Biochemist: The target is a photolyase/cryptochrome alpha/beta domain-containing protein from a eukaryote, and the binder is a nanobody. Every structure and every binding effect we discuss is computed; none has been measured.
Target sequence: MVVNSIHWFRKGLRLHDNPALQEALNGADTVRCVYILDPWFAGSANVGVNRWRFLLESLEDLDTSLRKLNSRLFVIRGQPADVFPRLFKEWNITRLTFEYDSEPYGKERDGAIVKMAQEFGVETRVKNSHTLYNLDRIIELNNNSPR
Starting nanobody: QVQLVESGGGLVQAGGSLRLSCAASGNIGSFRIWGWYRQTPGSQRELVATIVLDSGSDAGNTNYVDSVKGRFTISGDNAKNTVYLQMSSLKPEDTAVYYCNLLQFTDTRVKLYDYWGQGTQVTVSS

Predicted complex (target, then binder):
């Protein structure tokens, strides 16, 4: 059974201490790391070019780190709802992972993406920071453990 | 290689208007973040306004520092690789050297390039 994963980076632009990324790797035959860049949204916090510089530098650093592992970051301009259907089909994706986003806009966006993934037969795995990660992982493992 | 050239500075009376221009030479990519900064002697360079431009649209997300909101307008012209700062209701406090900045990001290589102009003087007399 082939597992082709996308790990969707949003706020947690890091390779270490990243439970959602660990889920993308778990039992996967392929893993692709994706960041979706929205020119209209990323600058909406009214912080100007310094917030953009920080974000873009972070993406550059993340890609550099991924290339050291013989991988790369796929930075794709657009909206998640438009981008993911194409990627799911073109990359034969079976799993999508991302870190939980507690903000109201993020929750609504992520809920829509989970629904879409189900329609494409793509399993989603959503994980919290380290504090909540332990609780979610225990629940997840218990659900699978009777075997 | 990209070079930025500012123009349009000068001396103006308080309450007056000026329009600054910043033209890029060379091939600038499709995703660009333009900024205007200003600096007075002995102070750090201050962000004034930004615009985020993507592809061929001249419309973009803008931001301003509070002290210039309602008085300054940043806009772009992608066909000319140029950004403008329209300054109205100028005050003596707006006196500074104004610098143009361009952040260019290449998503295919995931690489950031950061360009600065040499600056143009704006002097507002009381």
């Amino acid at each position: 059974m082939v597992v082709n994963s996308i790990h969707w980076f949003r706020k947690g632009l890091r390779l270490h201490d990243n439970p959602a990324l660990q889920e993308a790797l778990n039992g996967a035959d392929t893993v692709r790391c994706v960041y979706i860049l929205d020119p209209w949204f990323a600058g909406s916090a009214n912080v100007g070019v310094n917030r953009w510089r920080f974000l873009l530098e972070s993406l550059e650093d993340l890609d550099t780190s991924l290339r050291k592992l013989n991988s790369r970051l796929f930075v794709i301009r657009g909206q998640p709802a438009d981008v993911f259907p194409r990627l799911f089909k073109e990359w034969n994706i079976t799993r999508l992972t991302f870190e939980y986003d507690s903000e109201p806009y993020g929750k609504e966006r992520d809920g829509a993406i989970v629904k879409m993934a189900q329609e494409f037969g793509v399993e989603t795995r959503v994980k919290n920071s380290h504090t909540l990660y332990n609780l979610d992982r225990i629940i997840e493992l218990n659900n699978n453990s009777p075997r | 290689q990209v070079q930025l050239v500012e123009s349009g500075g000068g001396l103006v009376q308080a309450g007056g208007s000026l329009r600054l221009s910043c033209a890029a030479s060379g091939n600038i990519g499709s995703f660009r973040i333009w900024g205007w900064y200003r600096q007075t002697p002995g102070s750090q360079r201050e962000l004034v306004a930004t615009i985020v431009l993507d592809s061929g649209s001249d419309a973009g997300n803008t931001n301003y520092v509070d002290s210039v909101k309602g008085r300054f307008t940043i806009s772009g012209d992608n066909a000319k690789n140029t950004v403008y700062l329209q300054m109205s209701s100028l005050k003596p406090e707006d006196t500074a050297v104004y610098y143009c900045n361009l952040l260019q990001f290449t998503d295919t290589r995931v690489k950031l390039y950061d360009y600065w102009g040499q600056g143009t003087q704006v002097t507002v007399s009381s």
The starting nanobody is our first reference. Would F31→I/I33→M/L112→M, two replacements in CDR1 and one in CDR3, make the binder better?

Structural biologist: Probably not; it is predicted to be much worse, so the reference stays. F31 packs on the target's L37, P39, W52, L56 and R77, while I31 keeps only L37 and R77. M33 and M112 hold their predecessors' contacts, but the binder's S30 loses its hydrogen bond to the target's R77. I infer that isoleucine, lacking the broad aromatic ring, covers this patch poorly, though the three changes came together.

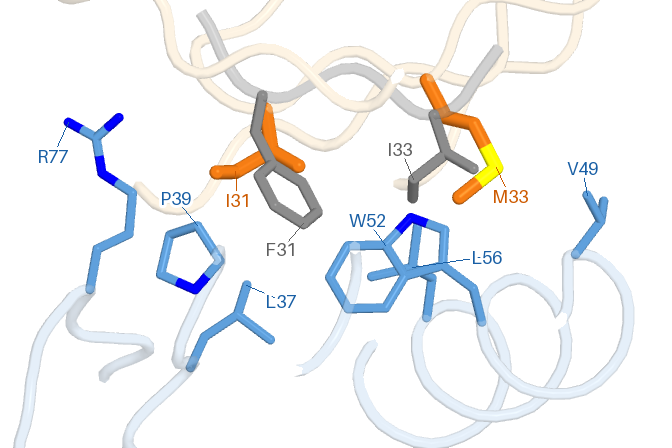
Close-up of F31→I and I33→M, with the old side chains gray, the new ones orange, and the target's L37, P39, V49, W52, L56 and R77 blue. Each close-up shows one of several predicted models, with close polar atoms joined by dashes; the text goes by what most predictions agree on, which may be fewer bonds.

Biochemist: Suppose S30→D/D107→N/L112→N were present, one in CDR1 and two in CDR3. Would this become a poorer binder of the target?

Structural biologist: Yes, a much poorer one by prediction, and the reference is kept. In the reference, S30 hydrogen-bonds to the target's R77, D107 forms a salt bridge with that same arginine, and L112 packs on the target's L56 and E57. The new complex is modelled too uncertainly to say what replaces those contacts. Polar asparagine is probably a weak substitute for leucine beside L56, but the design can't separate the three effects.

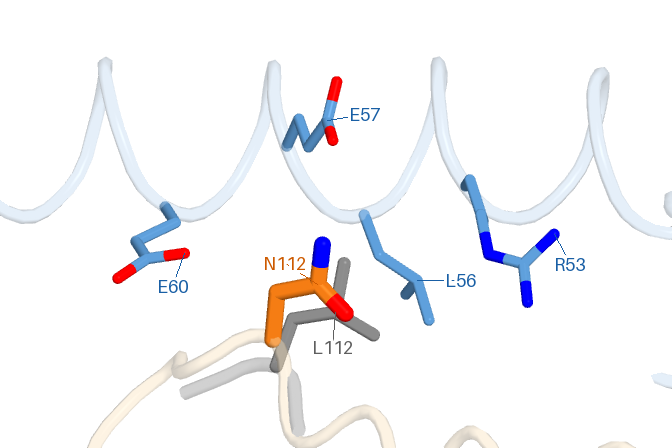
Close-up of L112→N with the target's R53, L56, E57 and E60.

Biochemist: How does F31→H/L103→H/D107→E look for binding? That is CDR1 once and CDR3 twice.

Structural biologist: Poor; predicted binding deteriorates badly, and the reference is unchanged. F31 has the broad contact already described, L103 packs on the target's V49 and R53, and D107 pairs with R77. Again the new contacts can't be read with confidence. Histidine is less oily than either residue it replaces here, which may cost contact with the target's nonpolar side chains. How much the longer acid at 107 matters remains unknown.

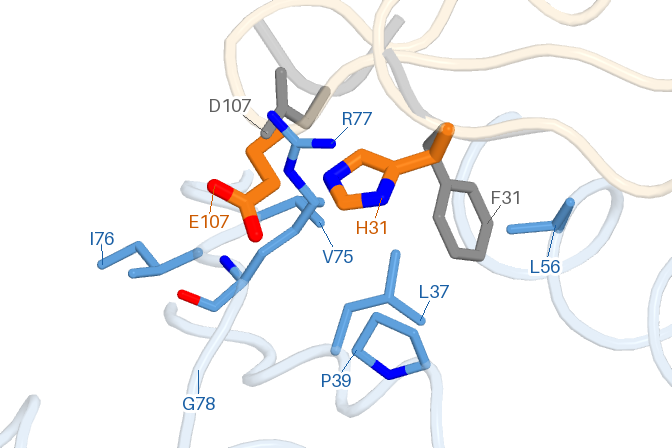
Close-up of F31→H and D107→E, laid onto the earlier design's pose, with the target's L37, P39, L56, V75, I76, R77 and G78.

Biochemist: How is binding affected by I33→V alone, in CDR1?

Structural biologist: Positively, according to the prediction, so V33 joins the reference. I33 packs on the target's V49 and W52; V33 packs on W52 only. Elsewhere, the backbone of the binder's L112 gains a hydrogen bond to the target's E60. The smaller valine may simply fit more comfortably in this spot, though that is an inference.

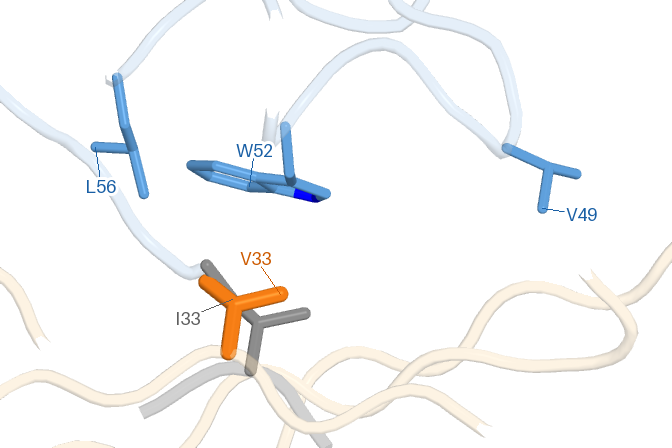
Close-up of I33→V with the target's V49, W52 and L56.

Biochemist: Could you be kind and say whether, after L112→Y in CDR3, the binder attaches to the target better than before?

Structural biologist: No, it is predicted to attach less well, so L112 stays. Y112 still packs on the target's L56 and E57, adds R53, and hydrogen-bonds to E57. It gives up the backbone hydrogen bond to E60. More contacts do not bring a better prediction here; perhaps the larger, more polar side chain suits the spot less than leucine does.

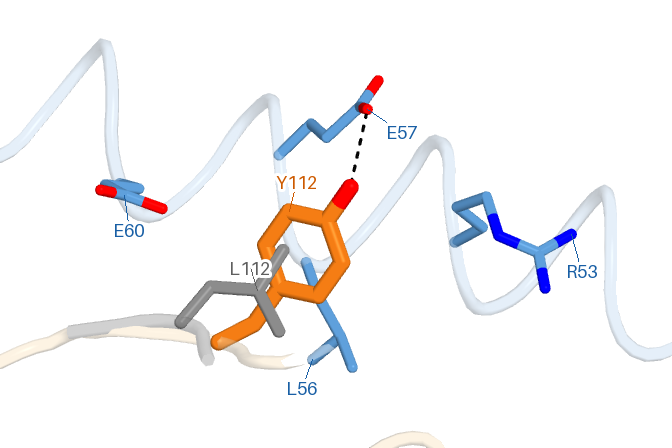
Close-up of L112→Y with the target's R53, L56, E57 and E60.

Biochemist: Would D54→L/A59→L/L112→P make the binder better? The first two are in CDR2, the third in CDR3.

Structural biologist: Probably not; it looks much worse in the prediction, and the reference stands. D54 forms a salt bridge with the target's R77, A59 packs on W40, and L112 packs on L56 and E57 with its backbone bonded to E60. No trustworthy picture of the new contacts emerges. Leucine at 54 has no charge to pair with R77, a likely part of the loss, but the other two changes can't be excluded.

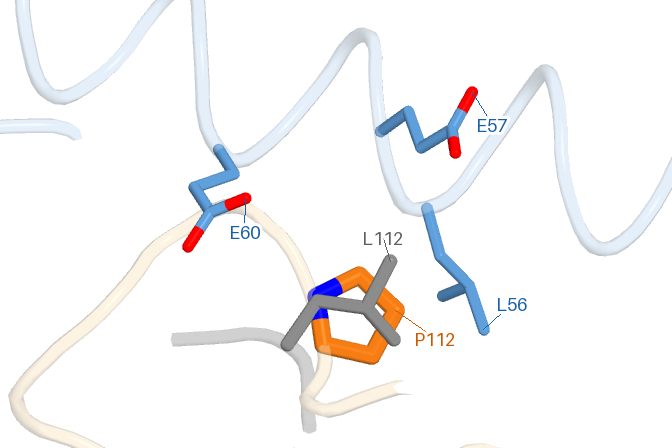
Close-up of L112→P, laid onto the earlier design's pose, with the target's L56, E57 and E60.

Biochemist: Suppose S30→N/T108→I/L112→Y were present, in CDR1 and twice in CDR3. Would the design become a poorer binder?

Structural biologist: Yes, a poorer one by prediction, so none of the three is kept. N30 packs on the target's R77 instead of hydrogen-bonding to it, and the binder's D54 no longer packs on that arginine. I108 keeps the backbone hydrogen bond to R72. Y112 keeps leucine's contacts, including the backbone bond to E60, so losing that bond can't be the whole problem with tyrosine. L112→Y was already predicted worse alone; the share of the other two is unclear.

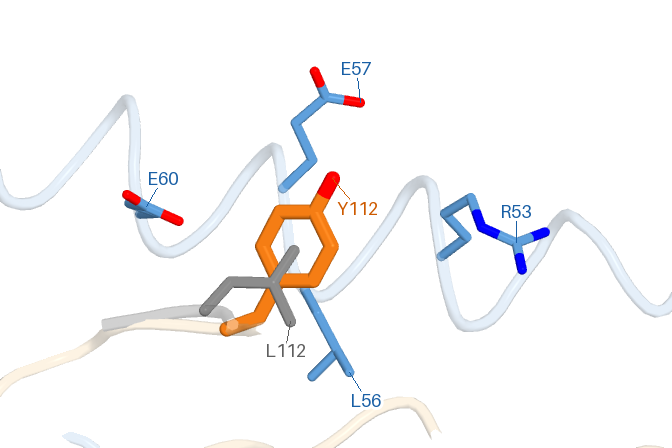
Close-up of L112→Y, from the design with three replacements, with the target's R53, L56, E57 and E60.

Biochemist: How does S30→R/F31→L/T108→G look for binding, with two changes in CDR1 and one in CDR3?

Structural biologist: Poor; predicted binding falls sharply, and the reference remains. R30 sits close to the target's R77, where two positive charges should repel each other. L31 keeps L37 and P39 but loses W52, L56 and R77. G108 retains the backbone bond to R72. The charge clash is a reasonable suspect, as is the shrunken contact at 31, but they were not tested apart.

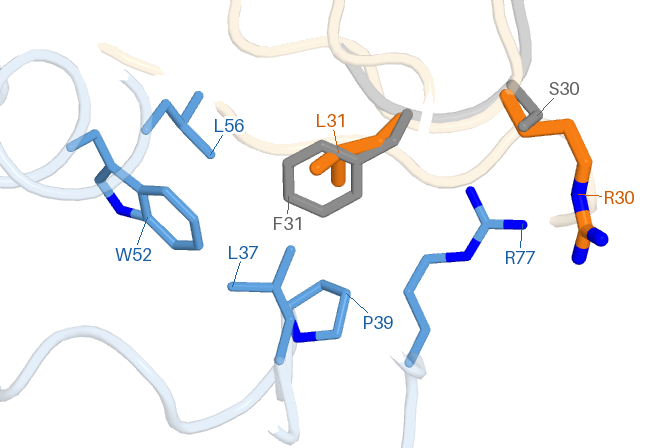
Close-up of S30→R and F31→L with the target's L37, P39, W52, L56 and R77.

Biochemist: How is binding affected by I28→L in CDR1?

Structural biologist: Negatively, by prediction, so I28 is retained. Neither side chain has a steady contact with the target. The differences lie elsewhere: the binder's D54 stops packing on R77, D107 stops packing on V75, and the backbone of T108 loses its hydrogen bond to R72. The contacts don't show how a change at 28 would cause this.

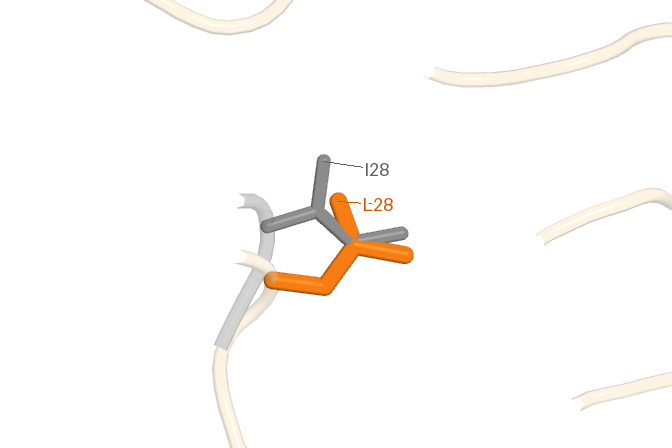
Close-up of I28→L, with no target residue close enough to be drawn.

Biochemist: Could you say whether, after F105→M/D107→E/D114→L, all in CDR3, the binder attaches better than before?

Structural biologist: No, it is predicted to attach far less well, and the reference is kept. F105 packs on the target's L37, L56, L59 and V75, D107 pairs with R77, and D114 forms a salt bridge with R53. The new arrangement is too uncertain to interpret. Leucine at 114 cannot pair with R53's charge, which probably hurts, but the combination hides each change's share.

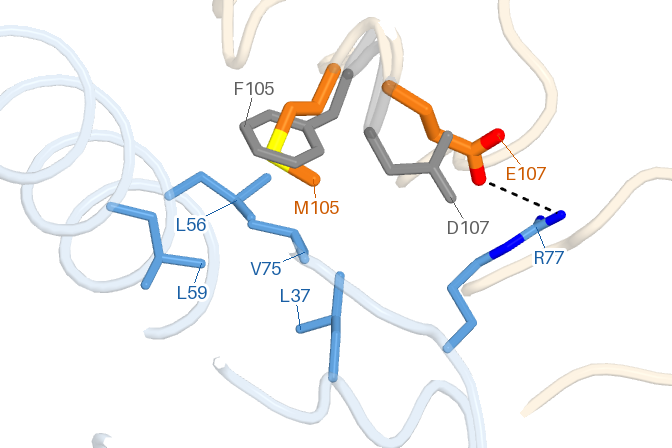
Close-up of F105→M and D107→E with the target's L37, L56, L59, V75 and R77.

Biochemist: Would T106→D, also in CDR3, make the binder better?

Structural biologist: Probably, yes; the prediction improves, and D106 enters the reference beside V33. Neither threonine nor aspartate makes a steady contact with the target, and no other contact changes. The contacts therefore don't explain the gain.

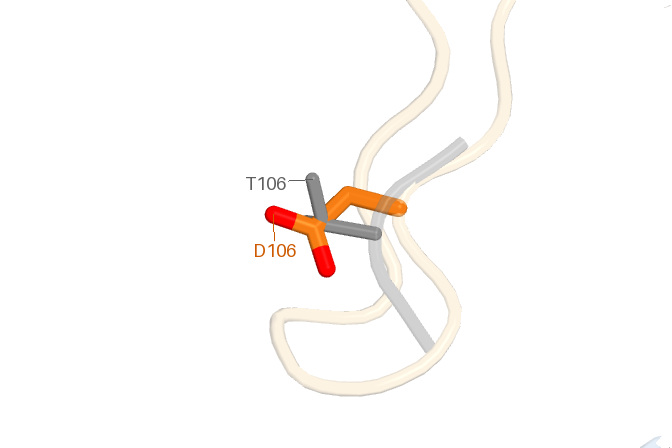
Close-up of T106→D, with no target residue close enough to be drawn.

Biochemist: Suppose L112→H were present in CDR3. Would this be a poorer binder of the target?

Structural biologist: Yes, a poorer one by prediction, so leucine stays. H112 keeps the packing on the target's L56 and E57 and the backbone bond to E60, and even adds a side-chain hydrogen bond to E60. Meanwhile the binder's F31 loses L56, and its L47 loses G48. As with tyrosine, an extra polar contact seems not to make up for replacing an oily side chain.

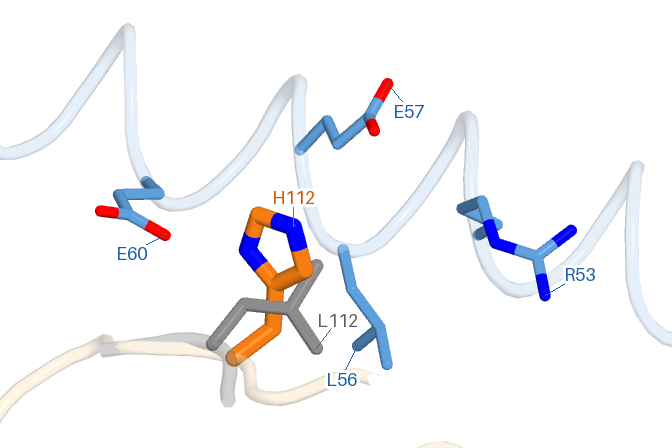
Close-up of L112→H with the target's R53, L56, E57 and E60.

Biochemist: How does V52→I in CDR2 look for binding?

Structural biologist: Poor; predicted binding weakens, and V52 is kept. V52 packs on the target's P39 and W52, whereas I52 packs only on W52. The binder's L47 also loses its contact with G48. The larger side chain may fit less well, though the contacts only hint at that.

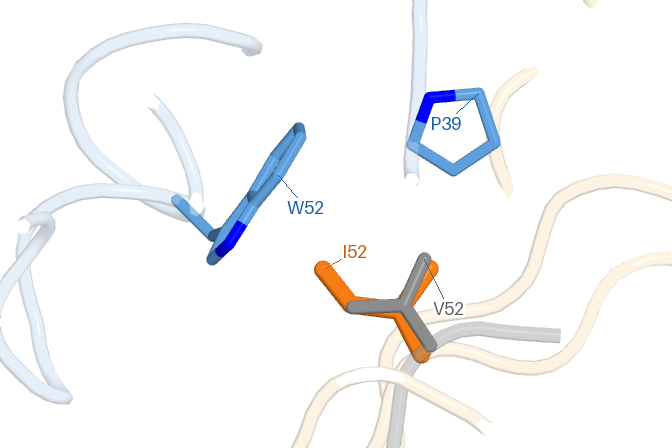
Close-up of V52→I with the target's P39 and W52.

Biochemist: How is binding affected by W34→Y/D107→S/T108→A, one in CDR1 and two in CDR3?

Structural biologist: Positively, by prediction, and all three join the reference. Y34 touches the target's V49 only marginally, just as W34 does. S107 keeps its packing on V75 but gives up the contact and salt bridge with R77. A108 keeps the backbone bond to R72, which doesn't depend on threonine's side chain. The contacts show a loss rather than a gain, so they don't explain the improvement, and no single change can claim it.

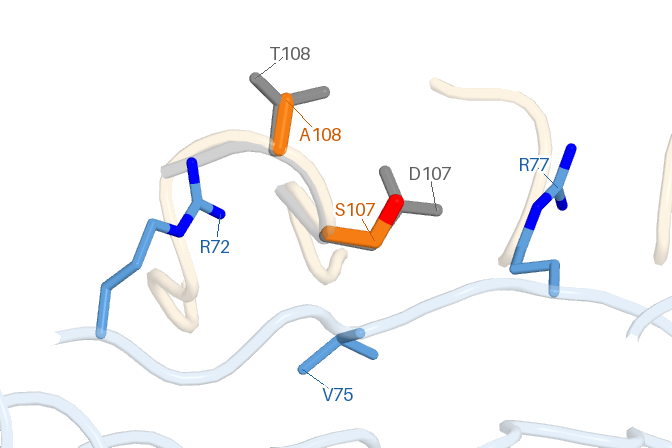
Close-up of D107→S and T108→A with the target's R72, V75 and R77.

Biochemist: Could you say whether T50→W in CDR2 makes the binder attach better than before?

Structural biologist: No, it is predicted to attach less well, so T50 stays. W50 still packs on the target's G48 and V49, but its side-chain hydrogen bond moves from the backbone of V49 to that of V47. The binder's Y37 loses its packing on V49 and its hydrogen bonds to N50 and R53. Tryptophan's much greater bulk may disturb this neighborhood.

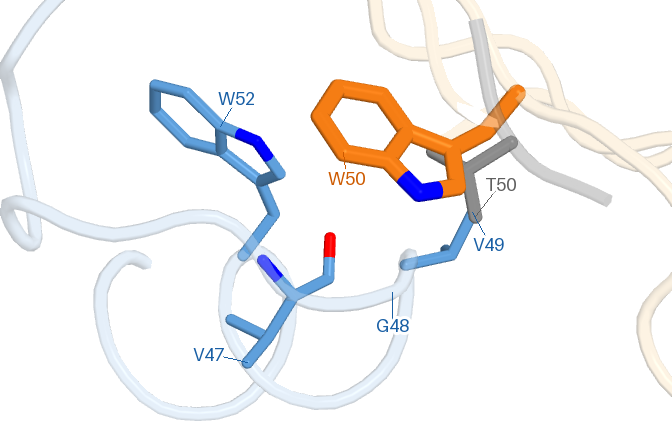
Close-up of T50→W with the target's V47, G48, V49 and W52.

Biochemist: Which design is the overall best, then?

Structural biologist: The one carrying I33→V, W34→Y, T106→D, D107→S and T108→A, predicted to bind far better than the starting nanobody.
Final nanobody: QVQLVESGGGLVQAGGSLRLSCAASGNIGSFRVYGWYRQTPGSQRELVATIVLDSGSDAGNTNYVDSVKGRFTISGDNAKNTVYLQMSSLKPEDTAVYYCNLLQFDSARVKLYDYWGQGTQVTVSS

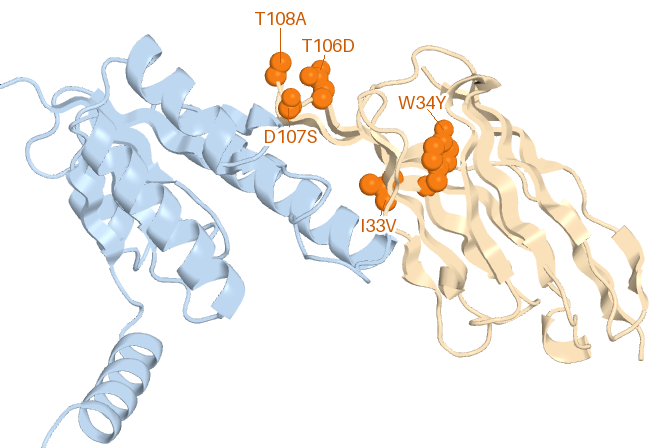
The whole final complex, with the target pale blue, the binder pale orange, and the side chains that differ from the start shown as orange spheres.

Biochemist: What does this target want from a binder?

Structural biologist: The predictions favor an oily center with charge pairs around it. At 31, phenylalanine spans the target's L37, P39, W52, L56 and R77; isoleucine, leucine and histidine all appeared in much worse designs, though never alone. At 112, keep leucine against L56 and E57: tyrosine and histidine each look worse alone, despite added hydrogen bonds. Valine suits 33 and 52, and small threonine suits 50. F105 and L103 also serve the oily surface, but their replacements were tested only in combinations.

For charge, keep D54 facing the target's R77 and D114 facing R53, with the caution that neither was tested alone. Avoid a positive charge at 30, where serine hydrogen-bonds to R77. An acid at 107 seems dispensable, since serine appears there in the best design. At 108 the backbone does the bonding, and alanine is acceptable in that same company. Finally, I28→L and T106→D shift the prediction without touching the target, so contacts alone are an incomplete guide.